Interface mutations in an antibody Fv against a prophage protein

The target was a prophage protein from Enterobacteriaceae, possibly a single domain of it: MTLKIFLLLIVKMGGVMRDDRFNSLKQEFPGVPDDAADALSSMPELIRAAFFLLSTREYKSTGLDVLNIAADYAEYVAEARYRRKFPEDVSHA

The starting Fv, with heavy (H:) and light (L:) chains each numbered sequentially: VH: EVQLVQSGAEVKKPGASVKVSCKASGYTFTSYFIHWVRQAPGQGLEWIGGILPMFDVPVYRRKFQGRVTMTADTSTSTVYMELSSLRSEDTAVYYCARWSYDGSPAFDYWGQGTLVTVSS VL: DVQVTQSPSSLSASVGDRVTITCRSSQSILSSDGNSYLSWYLHKPGKAPQLLIYEASNRASGVPDRFSGSGSGTDFTLTISSLQPEDFATYYCQQLINGEITFGQGTKVEIK

Predicted structure:
């Protein structure tokens, strides 16, 4: 249930991203699936990994990295999905 | 089905380096840590470290910091572990294993193991 | 470092015996959420380790009912209620605390 709501929010956030930010995110995720189903299935593992690592003394910074990665991945997938659905809205600079 | 398939046995001299591969299939490769665990002859299991392939984010056990490098290639769903400055006590079977935090914080799937022999 | 110690180091048993292996952590591994993140693995020579128990007491998928785990905090037990021929192996506990993963030294279960 929570993951379905999270995915719906990701999809609704698409279409507001500048091209330079999207291209930067795309470069961060080479070979990583950019469809909503794969992103949704990945979020529980990424979020729990971040949670466990953030609760440690030694690996807290790694936990922050994983959490930021999960957020960036969600933004990337939402925008990639939007650009596939509405190619006329995308700036091609 | 989840599978982890490792590269073949290696024989190395002291001071050399070894690079072992672990090819994953049957799950979303980029979202799970893959760890390396070794077993020296007559010894128990020893954790070395792990990596999250999505971001090339490694976690190394302090004992191995400076001698181990873990990388991931998302295009081939493969993780690599390189151990440098090899000593005879690094002779072991090296396993890759998938670590899952969601539902069972444990090593749920393991590779077949790679024997690395360090001898003069 | 939080250490984990198994006992016994080895044991001999017959098919049908009840076998008990213990795992003791040098300090409590009880998490703030009330769980102890301790796992048990079976390992046979020439094969990959196999997950048996996670979170102290939960059987992994496909693991027979004769395997059970118990304990919390510092003291943990793996029990095999009726030993089968395929159960002769080395058993390892594994703890997760503060992001560190450590294994017990192993318990070899041999045929009598």
């Amino acid at each position: 249930m929570t993951l379905k709501i999270f995915l719906l929010l990701i999809v609704k956030m698409g279409g507001v991203m500048r091209d330079d930010r999207f291209n930067s995110l795309k470069q961060e995720f080479p070979g990583v699936p950019d469809d909503a189903a794969d992103a949704l299935s990945s979020m529980p593992e990424l979020i729990r990994a971040a949670f466990f690592l953030l609760s440690t003394r030694e690996y807290k910074s790694t936990g922050l990295d994983v959490l930021n990665i999960a957020a960036d991945y969600a933004e990337y997938v939402a925008e990639a999905r939007y650009r596939r659905k509405f190619p006329e809205d995308v700036s091609h600079a | 089905e989840v599978q982890l398939v490792q590269s073949g046995a290696e024989v190395k001299k002291p001071g050399a380096s070894v690079k072992v591969s672990c090819k994953a299939s049957g799950y979303t490769f980029t979202s799970y840590f893959i760890h390396w665990v070794r077993q020296a002859p007559g010894q128990g299991l020893e954790w070395i470290g792990g990596i999250l392939p999505m971001f090339d984010v490694p976690v190394y056990r302090r004992k191995f910091q400076g001698r181990v490098t873990m990388t991931a290639d998302t295009s081939t769903s493969t993780v690599y572990m390189e151990l440098s400055s090899l000593r005879s006590e690094d002779t072991a079977v090296y396993y890759c294993a998938r670590w899952s935090y969601d539902g069972s914080p444990a090593f749920d799937y393991w590779g077949q193991g790679t024997l690395v022999t360090v001898s003069s | 470092d939080v250490q984990v110690t198994q006992s016994p180091s080895s044991l001999s048993a017959s098919v049908g015996d009840r076998v008990t292996i213990t795992c003791r952590s040098s300090q409590s591994i009880l998490s703030s959420d009330g769980n102890s993140y301790l796992s048990w693995y079976l390992h046979k020579p020439g094969k990959a380790p196999q997950l048996l128990i996670y979170e102290a007491s939960n059987r992994a998928s496909g693991v027979p009912d004769r395997f059970s785990g118990s304990g919390s905090g510092t003291d943990f037990t793996l029990t095999i209620s009726s030993l089968q021929p395929e159960d002769f192996a080395t058993y390892y506990c594994q703890q997760l605390i503060n992001g560190e993963i450590t294994f017990g030294q192993g318990t070899k279960v041999e045929i009598k």

None of these antibodies was made or assayed, so every structure and binding effect is a prediction.

1. H:Ser31His/H:Met54Leu sent computed binding far below that of the starting design, which served as the reference. H:Ser31 had hydrogen-bonded to target Ser42, while H:Met54, in CDR-H2, lay against the target's hydrophobic Phe29, Leu46, Ile69 and Tyr73. The variant could not be placed reliably, leaving open whether the bulkier histidine or the branched leucine fitted poorly.

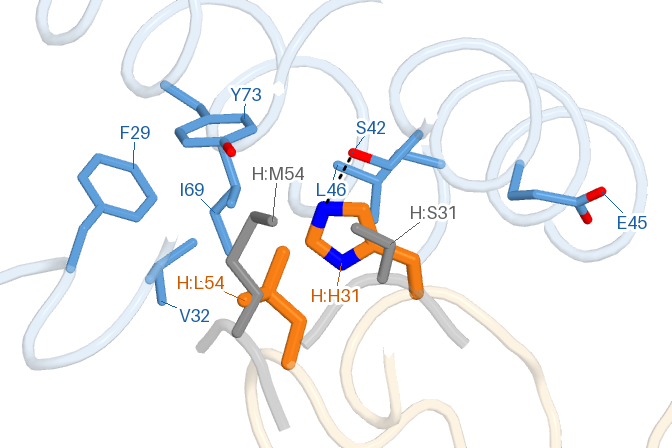
H:Ser31His/H:Met54Leu, with old side chains gray, new ones orange, and target residues, including Phe29, Ser42 and Ile69, blue. In every panel, a dashed line is a polar contact in that particular model; the text goes by what most predictions agree on, which may be fewer bonds.

2. H:Pro105Asn, in CDR-H3, was predicted to be harmful. The proline had only grazed target Phe52, and no dependable complex emerged with asparagine. So marginal a contact did not explain the loss, although proline's rigid ring may have steadied the loop in this background.

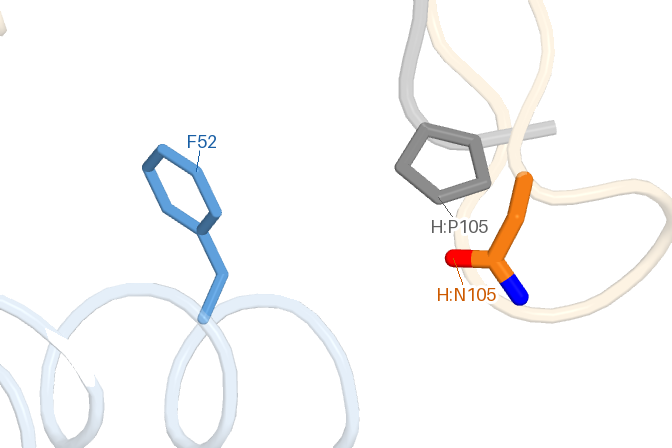
H:Pro105Asn beside target Phe52.

3. With H:Tyr101Trp/L:Tyr37Met, the modelled interaction got much weaker. H:Tyr101 had rested on target Arg48, Ala49 and Phe52, its backbone hydrogen-bonded to target Glu45. L:Tyr37, in CDR-L1, also met that phenylalanine. The new arrangement was uncertain, but replacing both tyrosines plausibly disturbed this aromatic cluster.

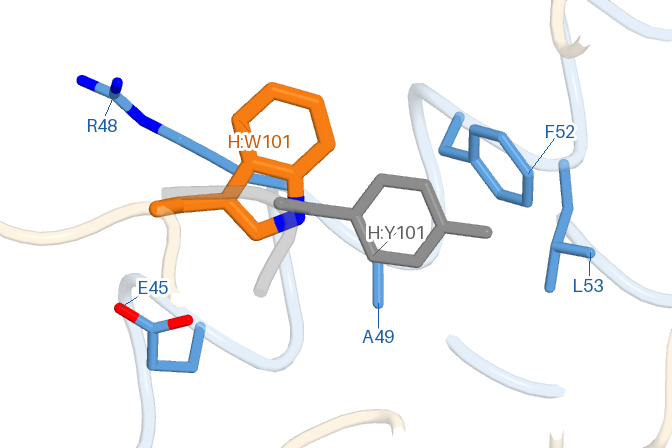
H:Tyr101Trp with target Glu45, Arg48, Ala49 and Phe52.

4. H:Met54Phe/H:Tyr101Phe was strongly disfavored by the calculation, which found no convincing placement. A rigid ring replaced flexible methionine at the patch around target Phe29 and Ile69, and the ring beside target Arg48 lost its hydroxyl. Either mutation could have been responsible.

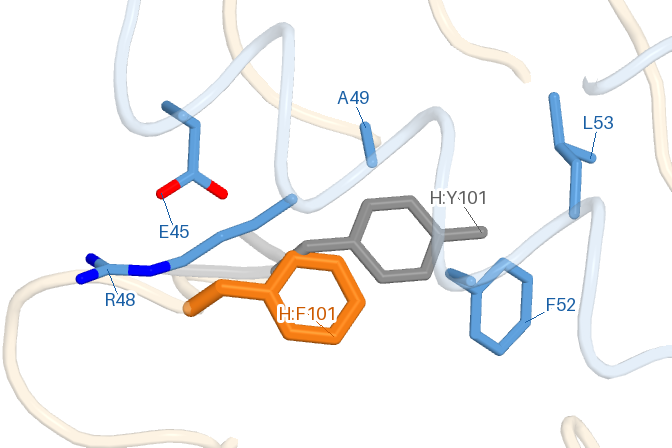
H:Tyr101Phe near target Arg48, Ala49 and Phe52.

5. On introducing H:Phe33Leu/L:Tyr37Ser, predicted affinity fell steeply. H:Phe33, in CDR-H1, had touched target Leu53, and L:Tyr37 the neighboring target Phe52. Smaller side chains probably covered this hydrophobic stretch of helix less well, though their positions could not be established.

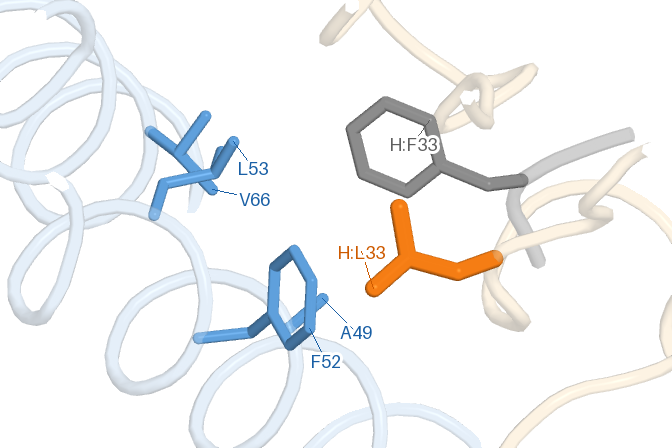
H:Phe33Leu with target Ala49, Phe52, Leu53 and Val66.

6. H:Tyr32Arg/H:Asp102Ile was predicted to be very harmful. H:Tyr32 had leaned on target Glu45, and H:Asp102 had formed a salt bridge with target Arg48. Isoleucine cannot pair with a charge, but with both residues changed and no trustworthy structure, that remained only a possible cause.

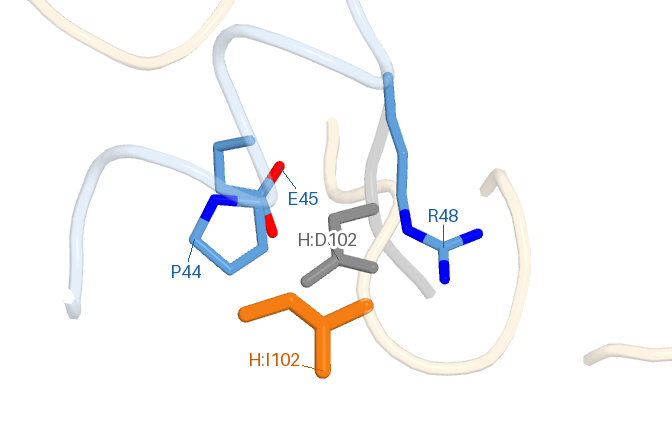
H:Asp102Ile beside target Pro44, Glu45 and Arg48.

7. For H:Met54His/H:Phe55Asn, computed binding went up, and this variant became the reference. Histidine kept methionine's contacts with target Phe29 and Ile69, exchanging target Leu46 and Tyr73 for Glu28. Phenylalanine had pressed against target Ile69, whereas asparagine merely brushed it and target Glu28. Elsewhere, H:Thr74 lost its hydrogen bond to the backbone of target Pro30. These contacts offered no clear explanation for the gain.

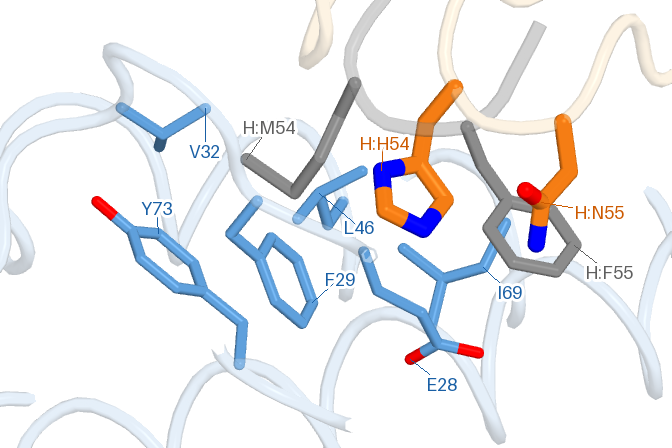
H:Met54His/H:Phe55Asn among target Glu28, Phe29, Leu46, Ile69 and Tyr73.

8. H:Asn55Tyr made the modelled interaction far weaker than in the new reference. Asparagine had sat lightly against target Glu28 and Ile69, and the tyrosine variant had no well-defined binding mode. This single mutation suggested that a large ring suited the site less than a small amide.

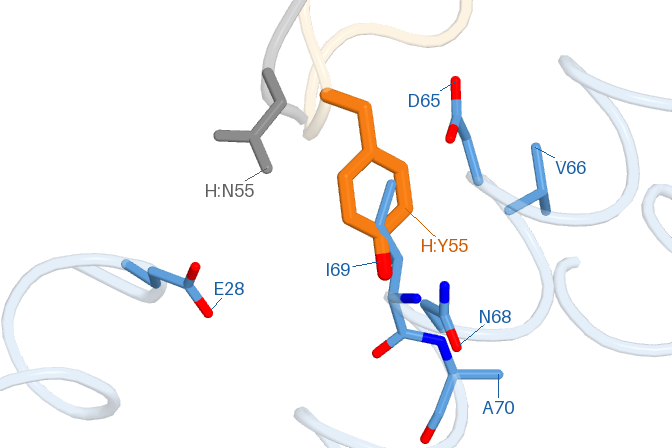
H:Asn55Tyr laid onto the reference pose, near target Glu28, Asp65 and Ile69.

9. H:Leu52Val/H:Tyr101Phe brought a large fall in predicted affinity. H:Leu52 had spanned target Leu46 and Val66, which the shorter valine might not reach. With no reliable model, that effect could not be separated from removal of the H:Tyr101 hydroxyl.

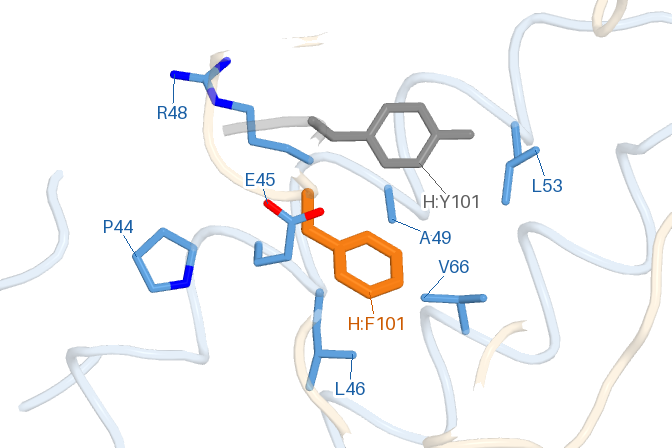
H:Tyr101Phe superimposed on the reference pose, with target Glu45, Arg48 and Ala49.

10. H:Tyr101Phe/H:Asp102Ala was disfavored by the calculation. Phenylalanine retained the contacts with target Arg48, Ala49 and Phe52, and both positions still hydrogen-bonded to target Glu45 through their backbones. Alanine, however, gave up the salt bridge to target Arg48, and H:Pro105 slipped off target Phe52. The missing charge was a likely contributor, although the hydroxyl may also have mattered.

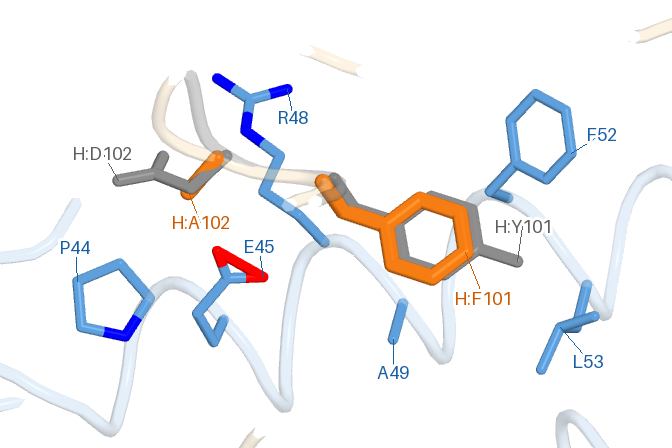
H:Tyr101Phe/H:Asp102Ala with target Pro44, Glu45, Arg48 and Phe52.

11. With H:Thr28Ile/H:Pro105Asn, predicted affinity rose, and both mutations entered the reference. In CDR-H1, threonine had contacted target Ser42, whereas the larger isoleucine reached target Pro33 and Asp38. Asparagine preserved proline's contact with target Phe52, and H:Val59 regained one with target Thr62. Variant 2 pointed toward isoleucine as the useful mutation, but the background had changed since then.

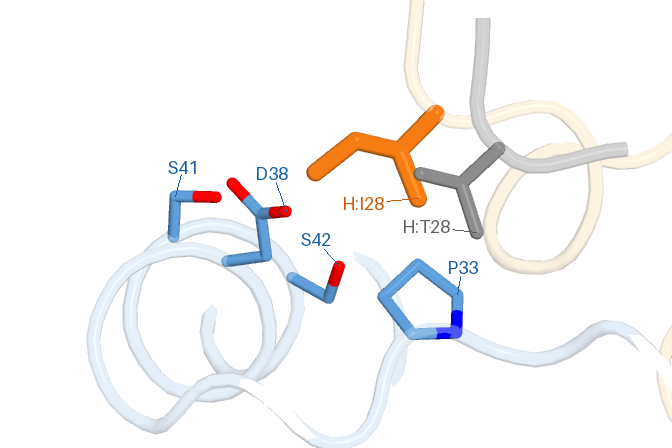
H:Thr28Ile near target Pro33, Asp38, Ser41 and Ser42.

12. H:His54Leu/H:Asp102Pro drove computed binding sharply down and left the complex unresolved. Histidine had been lying against target Phe29, Val32, Ile69 and Tyr73, where leucine may have fitted poorly. Proline lacks both a charge and a backbone NH, so it ruled out the salt bridge to target Arg48 and threatened the hydrogen bond to target Glu45.

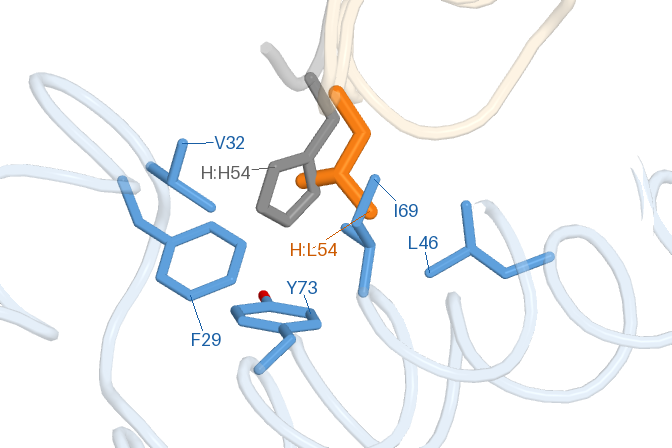
H:His54Leu among target Phe29, Val32, Ile69 and Tyr73.

13. H:His54Met made the modelled interaction much stronger and was carried into the reference. Methionine kept histidine's partners and also reached target Leu46, suggesting that a flexible, nonpolar chain filled this patch better. H:Asn55 now hydrogen-bonded to target Glu28 and settled against target Ile69, while H:Phe33 picked up target Ala49. In hindsight, the gain in variant 7 probably came from the asparagine.

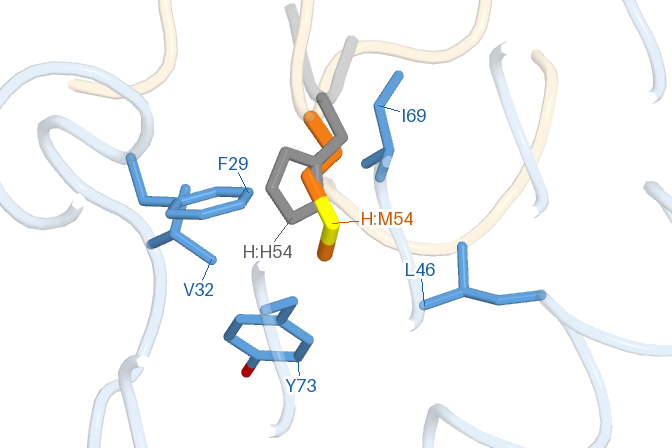
H:His54Met with target Phe29, Val32, Leu46, Ile69 and Tyr73.

14. H:Ile28Thr/H:Tyr101Phe was predicted to be harmful. Threonine gave up isoleucine's contact with target Asp38 and only skimmed target Ser42. Phenylalanine kept tyrosine's contacts, yet packing was lost between H:Phe33 and target Val66, L:Tyr37 and target Phe52, and L:Glu100 and target Tyr59. This wider loosening could not be assigned to either mutation.

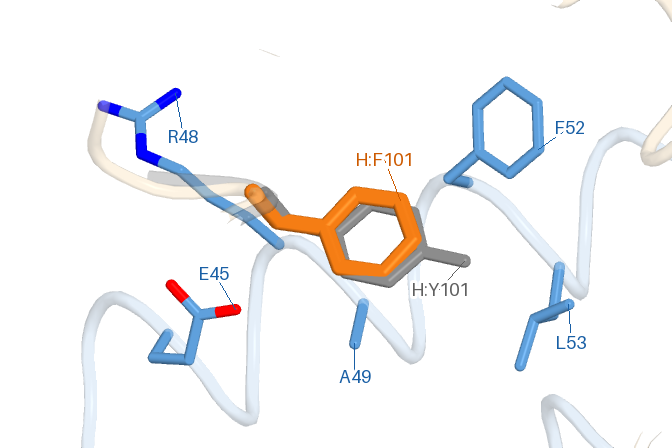
H:Tyr101Phe beside target Glu45, Arg48, Ala49 and Phe52.

15. H:Phe33Thr/H:Tyr101Thr was heavily disfavored by the calculation. H:Phe33 had covered target Ala49, Leu53 and Val66, and H:Tyr101 the adjoining target Arg48, Ala49 and Phe52. No credible complex was obtained, perhaps because threonines were too small to stand in for these rings.

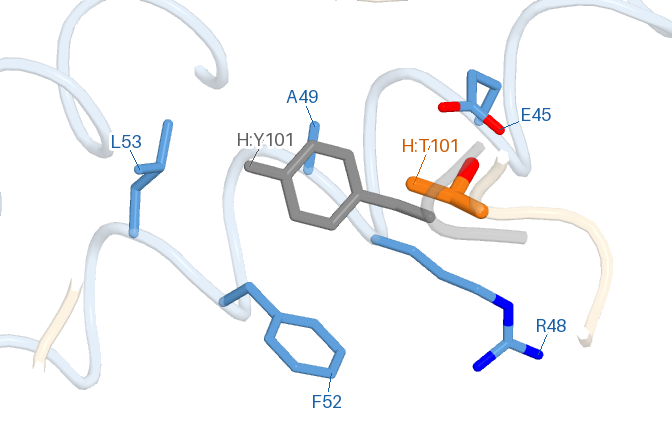
H:Tyr101Thr overlaid on the reference pose, with target Arg48, Ala49 and Phe52.

16. After H:Met54Asp/H:Gly103Lys, predicted affinity fell a long way, and the binding geometry was uncertain. Aspartate would bring a charge into methionine's hydrophobic site around target Leu46 and Ile69, which is usually costly. Lysine may also have crowded CDR-H3, where glycine had made only glancing contact with target Glu45.

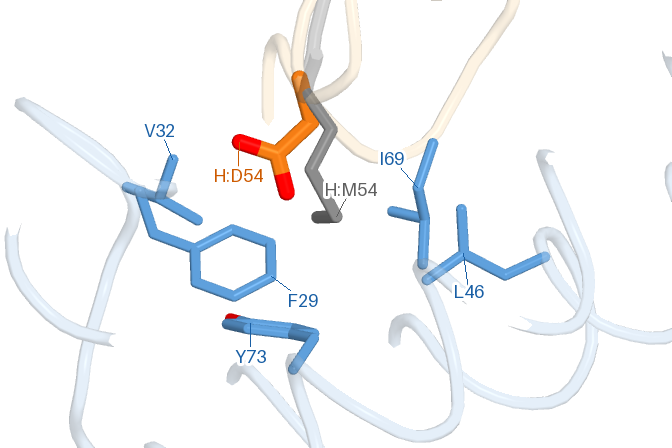
H:Met54Asp laid onto the reference pose, among target Phe29, Leu46, Ile69 and Tyr73.

17. With H:Tyr101Trp/H:Asn105Trp, computed binding went down. H:Trp101 kept target Glu45 and Arg48 but lost target Ala49 and Phe52, while H:Trp105 traded target Phe52 for Arg48 and Ala49. Although H:Trp99 now met target Phe52, H:Ser100 lost its hydrogen bond to target Glu45, and H:Asp102 its packing against target Pro44 and Glu45. The added bulk appeared to have rearranged the loop.

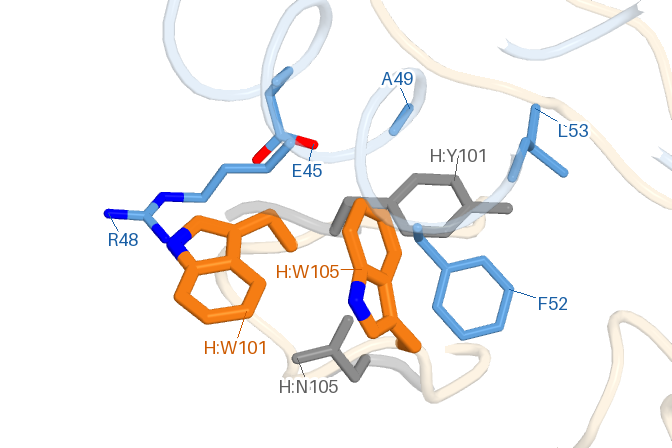
H:Tyr101Trp/H:Asn105Trp near target Glu45, Arg48, Ala49 and Phe52.

The best design overall was variant 13, which carried H:Thr28Ile/H:Phe55Asn/H:Pro105Asn and had far stronger predicted binding than the start: VH: EVQLVQSGAEVKKPGASVKVSCKASGYIFTSYFIHWVRQAPGQGLEWIGGILPMNDVPVYRRKFQGRVTMTADTSTSTVYMELSSLRSEDTAVYYCARWSYDGSNAFDYWGQGTLVTVSS VL: DVQVTQSPSSLSASVGDRVTITCRSSQSILSSDGNSYLSWYLHKPGKAPQLLIYEASNRASGVPDRFSGSGSGTDFTLTISSLQPEDFATYYCQQLINGEITFGQGTKVEIK

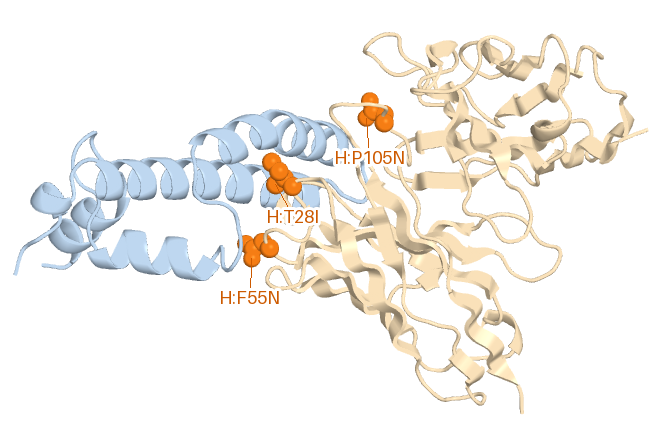
The final complex, with the target pale blue, the binder pale orange and side chains that differ from the start as orange spheres.

Against this target, the predictions favored broad hydrophobic coverage. Flexible H:Met54 suited target Phe29, Val32, Leu46, Ile69 and Tyr73, with aliphatic H:Leu52 alongside. Aromatic H:Phe33, H:Tyr101 and L:Tyr37 covered the helix around target Ala49, Phe52 and Leu53.

The favored polar contacts paired acidic H:Asp102 with target Arg48, H:Ser100 and the CDR-H3 backbone with target Glu45, and small H:Ser31 and H:Asn55 with target Ser42 and Glu28, respectively. H:Ile28 and H:Asn105 were favored together, though the asparagine alone was disfavored in the starting design.

The clearest choices to avoid, judged from single mutations, were histidine in place of H:Met54 and tyrosine in place of H:Asn55. Paired mutations gave less specific warnings, but the calculation disfavored every variant that replaced H:Tyr101, removed the charge of H:Asp102, or shrank H:Phe33, H:Leu52 or L:Tyr37.